# A Nanobody Against Interleukin-1

The target is interleukin-1 from Perissodactyla.

Target sequence: MCSLPMARYYIIKDADQKSLYLKAGQLLVGDPDSDNCCAEKICILPNRGLDRTKVPIFLGIQGGSRCLACVETGDGPSLQLEDVNIEDLYKGGEEATRFTFFQRSMGSAFRLEAAAWPGWFLCGPAEPQQPVRLTKESEPSPCTEFYFEQSR

Starting nanobody, numbered sequentially rather than by an antibody scheme: QVQLQESGGGLVQAGGSLRLSCAASGHTFSIDVMGWFRQAPGKEREFVGAINVGSGYTSYADSVKDRFTISRDNAKNTVYLEMNNLKPEDTAVYYCAALKDDYIISTDPEDYDYWGQGTQVTVSS

Here is the predicted structure of the unmutated complex.
Amino acid sequence: MCSLPMARYYIIKDADQKSLYLKAGQLLVGDPDSDNCCAEKICILPNRGLDRTKVPIFLGIQGGSRCLACVETGDGPSLQLEDVNIEDLYKGGEEATRFTFFQRSMGSAFRLEAAAWPGWFLCGPAEPQQPVRLTKESEPSPCTEFYFEQSR
Amino acid sequence: QVQLQESGGGLVQAGGSLRLSCAASGHTFSIDVMGWFRQAPGKEREFVGAINVGSGYTSYADSVKDRFTISRDNAKNTVYLEMNNLKPEDTAVYYCAALKDDYIISTDPEDYDYWGQGTQVTVSS
């Protein structure tokens, strides 16, 4: 019988202290109080099907009932929010690559690289109240650096 | 199934240095994060710092950030806490702790799965 890890929750902020939050079904980066929202508690579980040294993780919202996914579009990968329970991704034991991010250290911050799309990273645009998206790496614009603050 | 053993505690003058060690034994391949907490008398156990043993990433409490360094020796399943420029307020019992099955360093002692017995560090003025 496989043991399930306890879900852990984090507030994710960028270098300017803007937080990830949900509004109208979109994951935004900005000041949630300005939108009468609260910072989203991001649920994190490991993907044990991949190389542990790359820190492969799943990212869930709404208590882990939906997960961030990197899906193919005609113009490259796009970030989607899919109705998948994060614990089911963990329990499946199979590679769920489109839901996996590698947590890359960068000083005291982290970058989140899409496992299915090497070189593409989660980003929070500099403009507040804008959707979180994927961006192709080479330069630090838009911002791909995030800080994880543990929440209860 | 994992055991943690601290060593290296003791009495040191303010401004001095001390190095703590924490050796892990048992099923250590399941350990992703090892870290240090401390508890002074009458106070809550507080986060000092931790290391992700796979990636090498370290995180520290603000109060110790420029003075303490965590390193690892994966061949020996051991992490070290190098404490420099010690102050009387660093006096505490220091505990080694380990996370199982989570790659992200936690500052909450309730999240840690394994604990050592603690080692006393006393910094005299």
């Amino acid at each position: 019988m496989c043991s399930l890890p306890m879900a852990r929750y984090y507030i994710i902020k960028d270098a300017d202290q803007k937080s990830l939050y949900l509004k109208a079904g979109q994951l935004l980066v900005g000041d949630p109080d300005s939108d009468n929202c609260c910072a989203e508690k991001i649920c994190i579980l490991p993907n044990r099907g991949l190389d542990r040294t790359k820190v492969p993780i799943f990212l869930g919202i709404q208590g882990g009932s939906r997960c961030l996914a990197c899906v193919e579009t005609g113009d490259g990968p796009s970030l989607q929010l899919e109705d998948v329970n994060i614990e089911d991704l963990y329990k499946g034991g199979e590679e769920a690559t489109r839901f996996t991010f590698f947590q890359r250290s960068m000083g005291s911050a982290f970058r989140l690289e899409a496992a299915a799309w090497p070189g593409w990273f989660l980003c929070g645009p500099a403009e507040p109240q804008q959707p979180v998206r994927l961006t192709k790496e080479s330069e630090p614009s838009p911002c791909t650096e995030f800080y994880f603050e543990q929440s209860r | 199934q994992v055991q943690l053993q601290e060593s290296g505690g003791g009495l040191v003058q303010a401004g001095g240095s001390l190095r703590l060690s924490c050796a892990a034994s048992g099923h250590t391949f399941s350990i992703d994060v090892m870290g240090w907490f401390r508890q002074a008398p009458g106070k809550e156990r507080e986060f000092v710092g931790a290391i992700n043993v796979g990636s090498g990433y370290t995180s520290y409490a603000d109060s110790v950030k420029d003075r303490f360094t965590i390193s690892r020796d994966n061949a020996k399943n051991t992490v070290y806490l190098e404490m420099n420029n010690l102050k009387p307020e660093d006096t505490a019992v220091y505990y080694c702790a380990a996370l199982k099955d989570d790659y992200i360093i936690s500052t909450d002692p309730e999240d840690y799965d394994y604990w050592g017995q603690g080692t006393q560090v006393t910094v005299s003025s």

All structures and binding outcomes here are computer predictions, not measurements.

## The CDR3 and CDR2 loops

The first candidate combines D102L and S106L in CDR3, and is predicted to bind less well than its parent, the starting design. In the parent, binder Asp102 lies against target Arg8 and forms a salt bridge with it, while binder Ser106 hydrogen-bonds to target Gln150. Leucine side chains can do neither, and the candidate cannot be placed reliably on the target. Lost polar pairing is a plausible cause, but the blame cannot be divided between the edits.

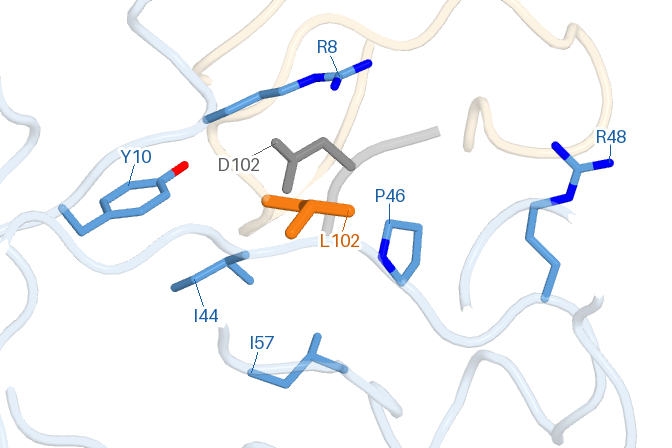
D102L near target Arg8 and Tyr10, with the old side chain in gray, the new one in orange and target residues in blue. Dashes in these pictures mark polar contacts in a single prediction; only those that persist from model to model count as bonds in the text.

For this binder, Y57Q in CDR2 is expected to hinder binding. The ring of binder Tyr57 rests against target Ser105 and Phe110, and glutamine replaces it with a flexible polar chain. No dependable bound arrangement emerges, so it is unclear whether the fault lies in losing the ring or in gaining the glutamine.

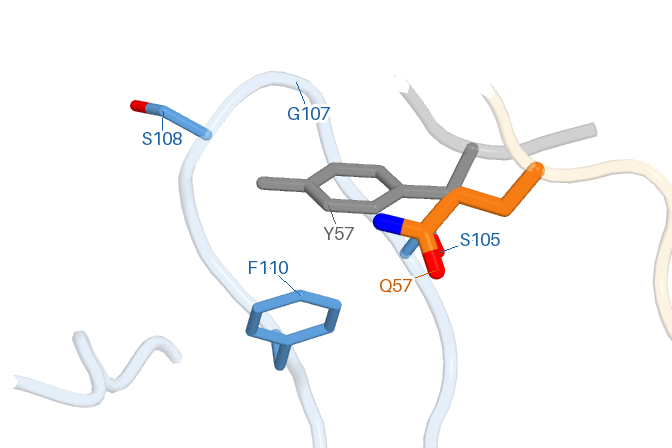
Y57Q beside target Ser105 and Phe110.

The next edit, S55L in CDR2, lowers predicted affinity. Binder Ser55 only grazes target Thr53 and Val55, and with leucine there the binding geometry becomes uncertain. A light contact need not mean an empty pocket, and this position may lack room for a large branched side chain.

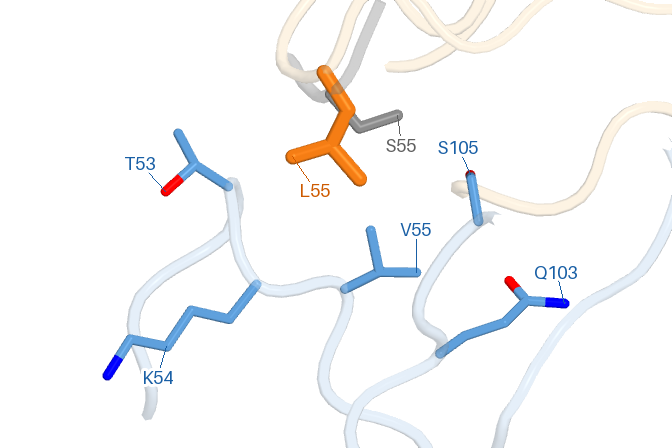
S55L, laid onto the parent's pose, near target Thr53 and Val55.

Pairing S55V with Y103E seems, in the prediction, to hurt binding. Binder Tyr103, in CDR3, lies on a hydrophobic patch formed by target Pro46, Val55, Pro56 and Ile57, a poor setting for glutamate's charge. Valine meanwhile adds branching at binder position 55, beside target Thr53 and Val55. The candidate has no trustworthy placement, and either edit could be responsible.

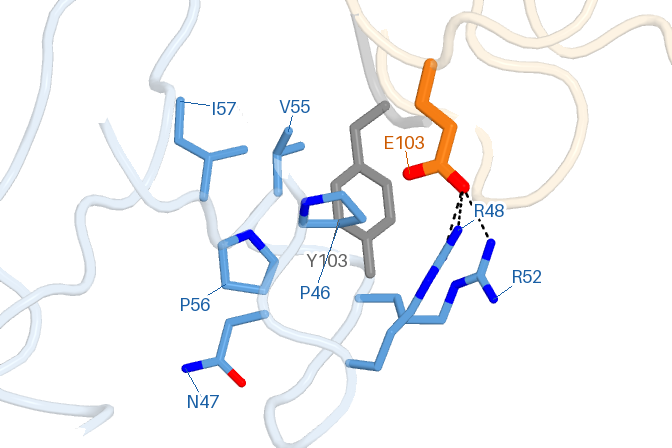
Y103E among target Pro46, Val55, Pro56 and Ile57.

## The target segment from Arg48 to Val55

If the binder acquires D32S in CDR1, the complex is expected to be less stable. Binder Asp32 forms salt bridges with target Arg48 and Arg52. Serine is shorter and neutral, and the modelled complex becomes ill-defined. The likely reason is that these neighboring positive charges need a carboxylate between them.

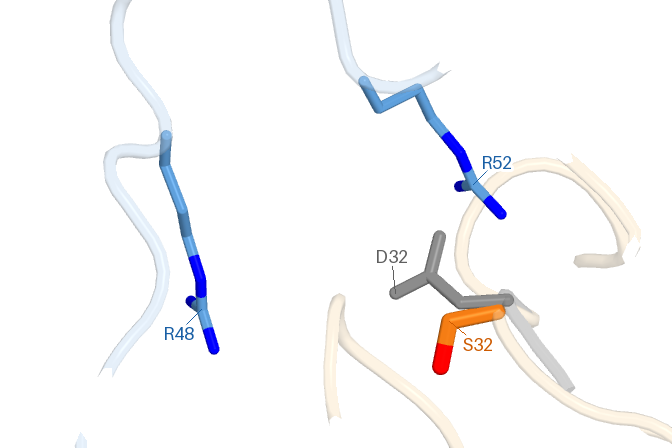
D32S facing target Arg48 and Arg52.

Carrying S55A, the binder improves on the parent in predicted binding. Binder Ala55 brushes target Thr53 and Val55 just as serine does, so the contacts do not explain the gain. Alanine may avoid the cost of partly burying a hydroxyl without adding the bulk of leucine or valine. This candidate becomes the parent.

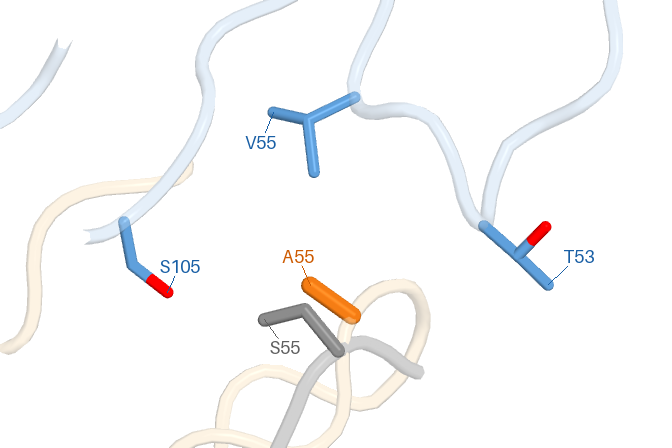
S55A next to target Thr53 and Val55.

In CDR3, D101V is predicted to hinder binding severely. Binder Asp101 makes a salt bridge with target Arg48, which valine cannot replace, and the candidate finds no convincing position on the target. Since binder Asp32 is still present, the result suggests that one nearby acid is not enough for this basic region.

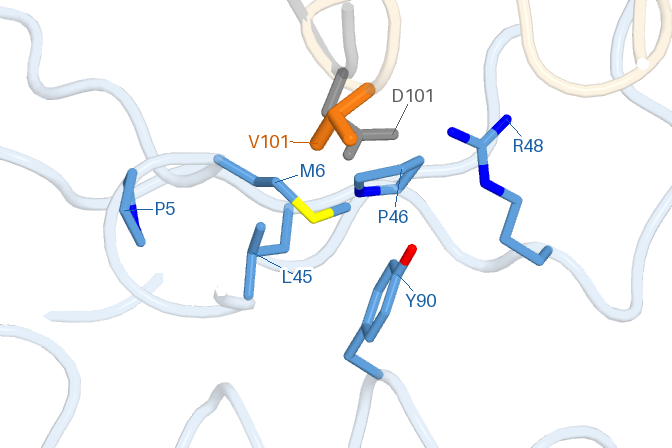
D101V near target Pro46, Arg48 and Tyr90.

With S30K in CDR1 and D102S in CDR3, computed affinity stays about level. Binder Ser30 has no consistent partner, whereas Lys30 makes a backbone hydrogen bond to target Arg48. Binder Ser102 still lies against target Arg8 but gives up the salt bridge, and binder Lys100 and Asp111 gain backbone hydrogen bonds to that arginine. Gains and losses may cancel, so the charge at position 102 appears dispensable in this combination. Neither edit is kept.

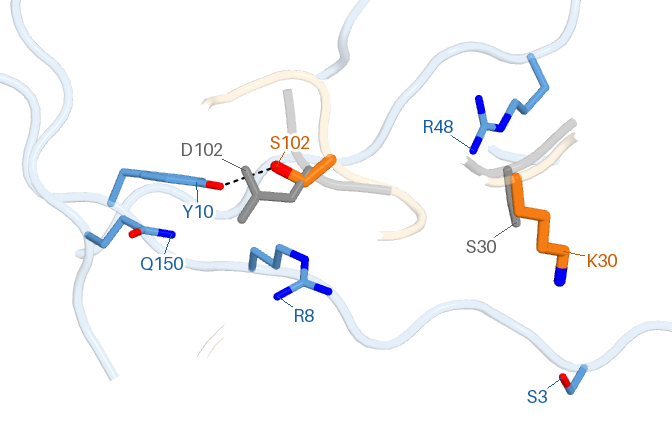
D102S and S30K, with target Arg8, Tyr10 and Arg48.

The CDR1 pair F29G and S30D appears to help predicted binding. In this parent, binder Phe29 makes only glancing contact with target Arg52, while Gly29 forms a backbone hydrogen bond to it. Binder Asp30 engages target Arg48 through both a backbone hydrogen bond and a salt bridge, where serine has no lasting contact. In CDR3, Asp101 now rests against target Tyr90 and hydrogen-bonds to it, and Asp102 meets target Tyr10.

Glycine may let the loop settle while aspartate adds complementary charge, although neither edit is tested alone. Both pass into the new parent.

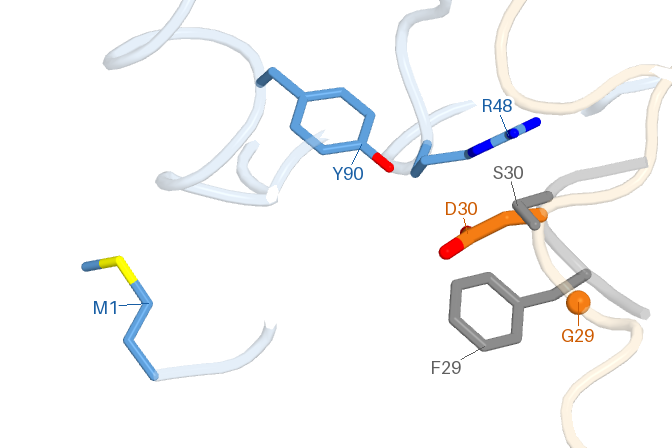
S30D and F29G in the neighborhood of target Arg48 and Tyr90.

Should the binder take on G54A in CDR2, the modelled complex becomes less stable. Binder Gly54 skims target Arg52 and Thr53, and alanine presses more fully against both. However, binder Asp101 loses its packing with target Tyr90, and Asp102 its packing with target Tyr10. The added methyl group may shift the binder or restrict the loop's backbone, buying local contact at the expense of CDR3.

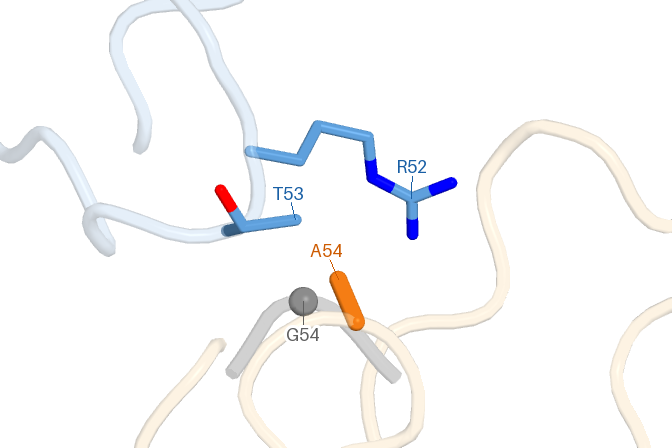
G54A beside target Arg52 and Thr53.

## CDR3 against the target's strands

Carrying D111T, the binder is essentially unchanged in predicted binding. Binder Asp111 makes a backbone hydrogen bond to target Arg8 and a hydrogen bond to target Gln150, while threonine only brushes them. Binder Asp101 also loses its packing with target Pro5. The contacts do not show why these losses cost so little, though exposed hydrogen bonds often add little because water can replace them. The parent keeps Asp111.

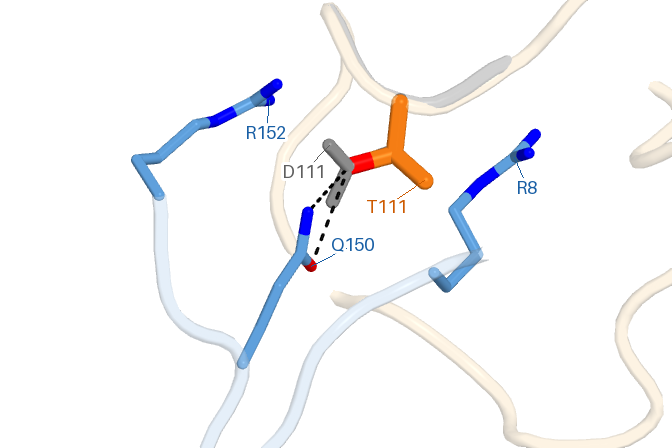
D111T near target Arg8, Gln150 and Arg152.

For this binder, I104F is computed to hinder binding. Binder Ile104 nestles against target Tyr10 and Phe148. Phenylalanine keeps those partners and also reaches target Ile44, Gln103 and Phe110. The broader contact does not account for the decline, but a rigid ring may fit this hydrophobic site with more strain than isoleucine does.

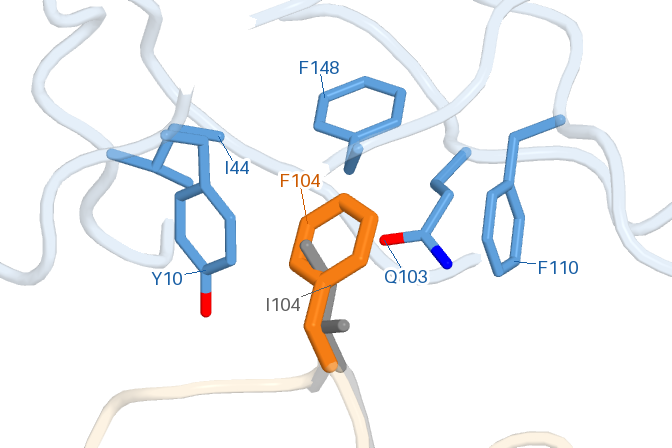
I104F among target Tyr10, Ile44, Gln103, Phe110 and Phe148.

## CDR2 beside target Ser105 and Arg52

The edit Y57T raises predicted affinity. In the current parent, binder Tyr57 leans on target Ser105 and hydrogen-bonds to its backbone, whereas threonine makes only light contact with it. The contacts alone do not explain the improvement. The ring is evidently not required here, and a compact side chain may fit better than either tyrosine or the flexible glutamine, though glutamine was tried on an earlier parent. Y57T is carried forward.

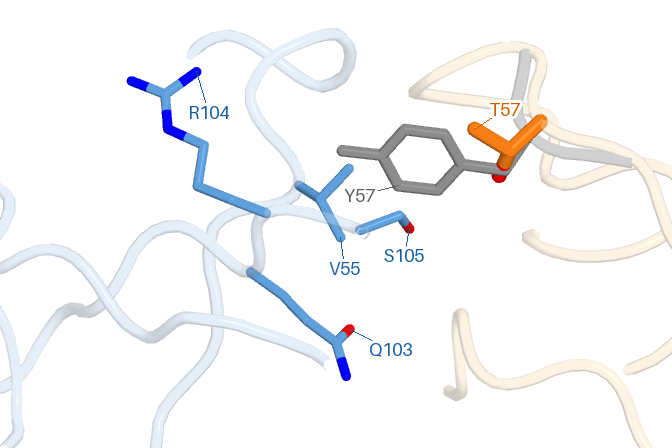
Y57T near target Val55, Gln103 and Ser105.

Applied to this new parent, G54A looks strongly harmful to predicted binding. Where binder Gly54 lightly meets target Arg52 and Thr53, alanine bears on Arg52. Binder Tyr103 gains a hydrogen bond to target Arg48 and contact with target Pro56. But binder Gly29 loses its backbone hydrogen bond to target Arg52, and Asp111 its hydrogen bond to target Gln150. In both parents, alanine disturbs distant contacts, which suggests that glycine's small size or backbone freedom helps seat the whole binder.

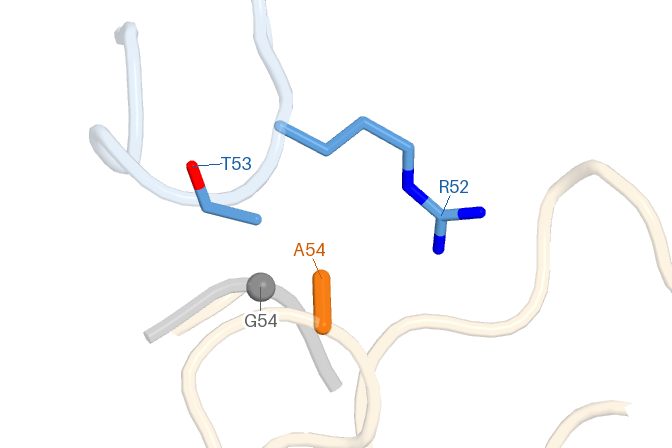
G54A in the Thr57 parent, with target Arg52 and Thr53.

With N52R in CDR2, the complex is expected to be far less stable. Binder Asn52 just reaches target Val55, while the longer arginine lies against it and hydrogen-bonds to target Gln103 and Ser105. Binder Tyr103 gains contact with target Pro56, but binder Leu99 parts from target Arg8. The size of the decline is not obvious from these contacts. Arginine's bulk may displace the binder, and its charge may be unwelcome on an already basic surface.

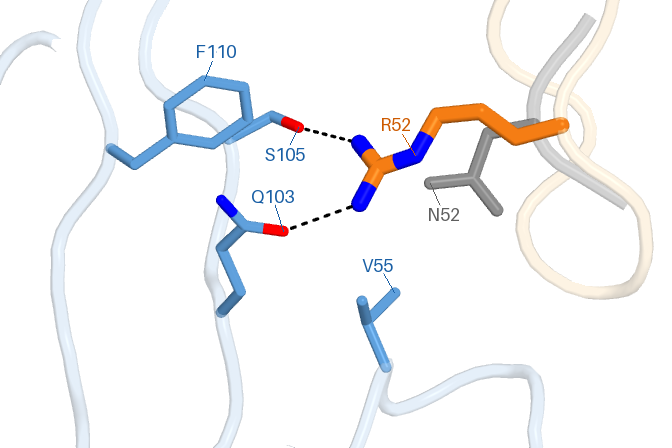
N52R facing target Val55, Gln103 and Ser105.

## The interface as a whole

The best design carries F29G, S30D, S55A and Y57T. It is predicted to bind far better than the starting nanobody, and its interface is modelled with confidence.

Final sequence: QVQLQESGGGLVQAGGSLRLSCAASGHTGDIDVMGWFRQAPGKEREFVGAINVGAGTTSYADSVKDRFTISRDNAKNTVYLEMNNLKPEDTAVYYCAALKDDYIISTDPEDYDYWGQGTQVTVSS

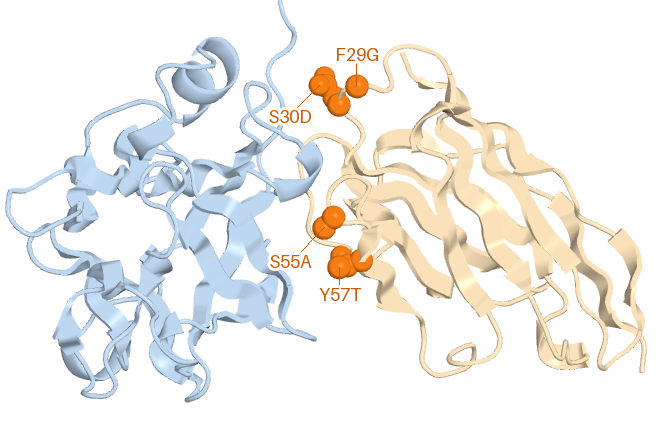
The whole final complex, with the target in pale blue, the binder in pale orange and side chains that differ from the start as orange spheres.

The predictions favor a binder that answers this target's arginines with acids. Binder Asp30, Asp32 and Asp101 pair with target Arg48, and Asp32 also pairs with target Arg52, which makes backbone hydrogen bonds with binder Gly29 and Ile31. Single edits support keeping the acids at 32 and 101, while Gly29 and Asp30 are supported only as a pair. Farther along, binder Asp102 pairs with target Arg8, and Asp108 and Asp111 with target Arg152. Positions 102 and 111 appear more forgiving, and 108 is untested.

Among these charges, the modelled interface relies on well-fitted nonpolar contact: binder Tyr103 against target Pro46, Arg52 and Val55, Leu99 against target Arg8, and Ile104, preferred to phenylalanine, against target Tyr10 and Phe148. In CDR2, the predictions favor compact residues, with asparagine at 52, glycine at 54, alanine at 55 and threonine at 57. They disfavor removing the acids at 32 and 101, glutamine at 57, and added bulk at 52, 54, 55 or 104, even where a larger side chain makes more contact with the target.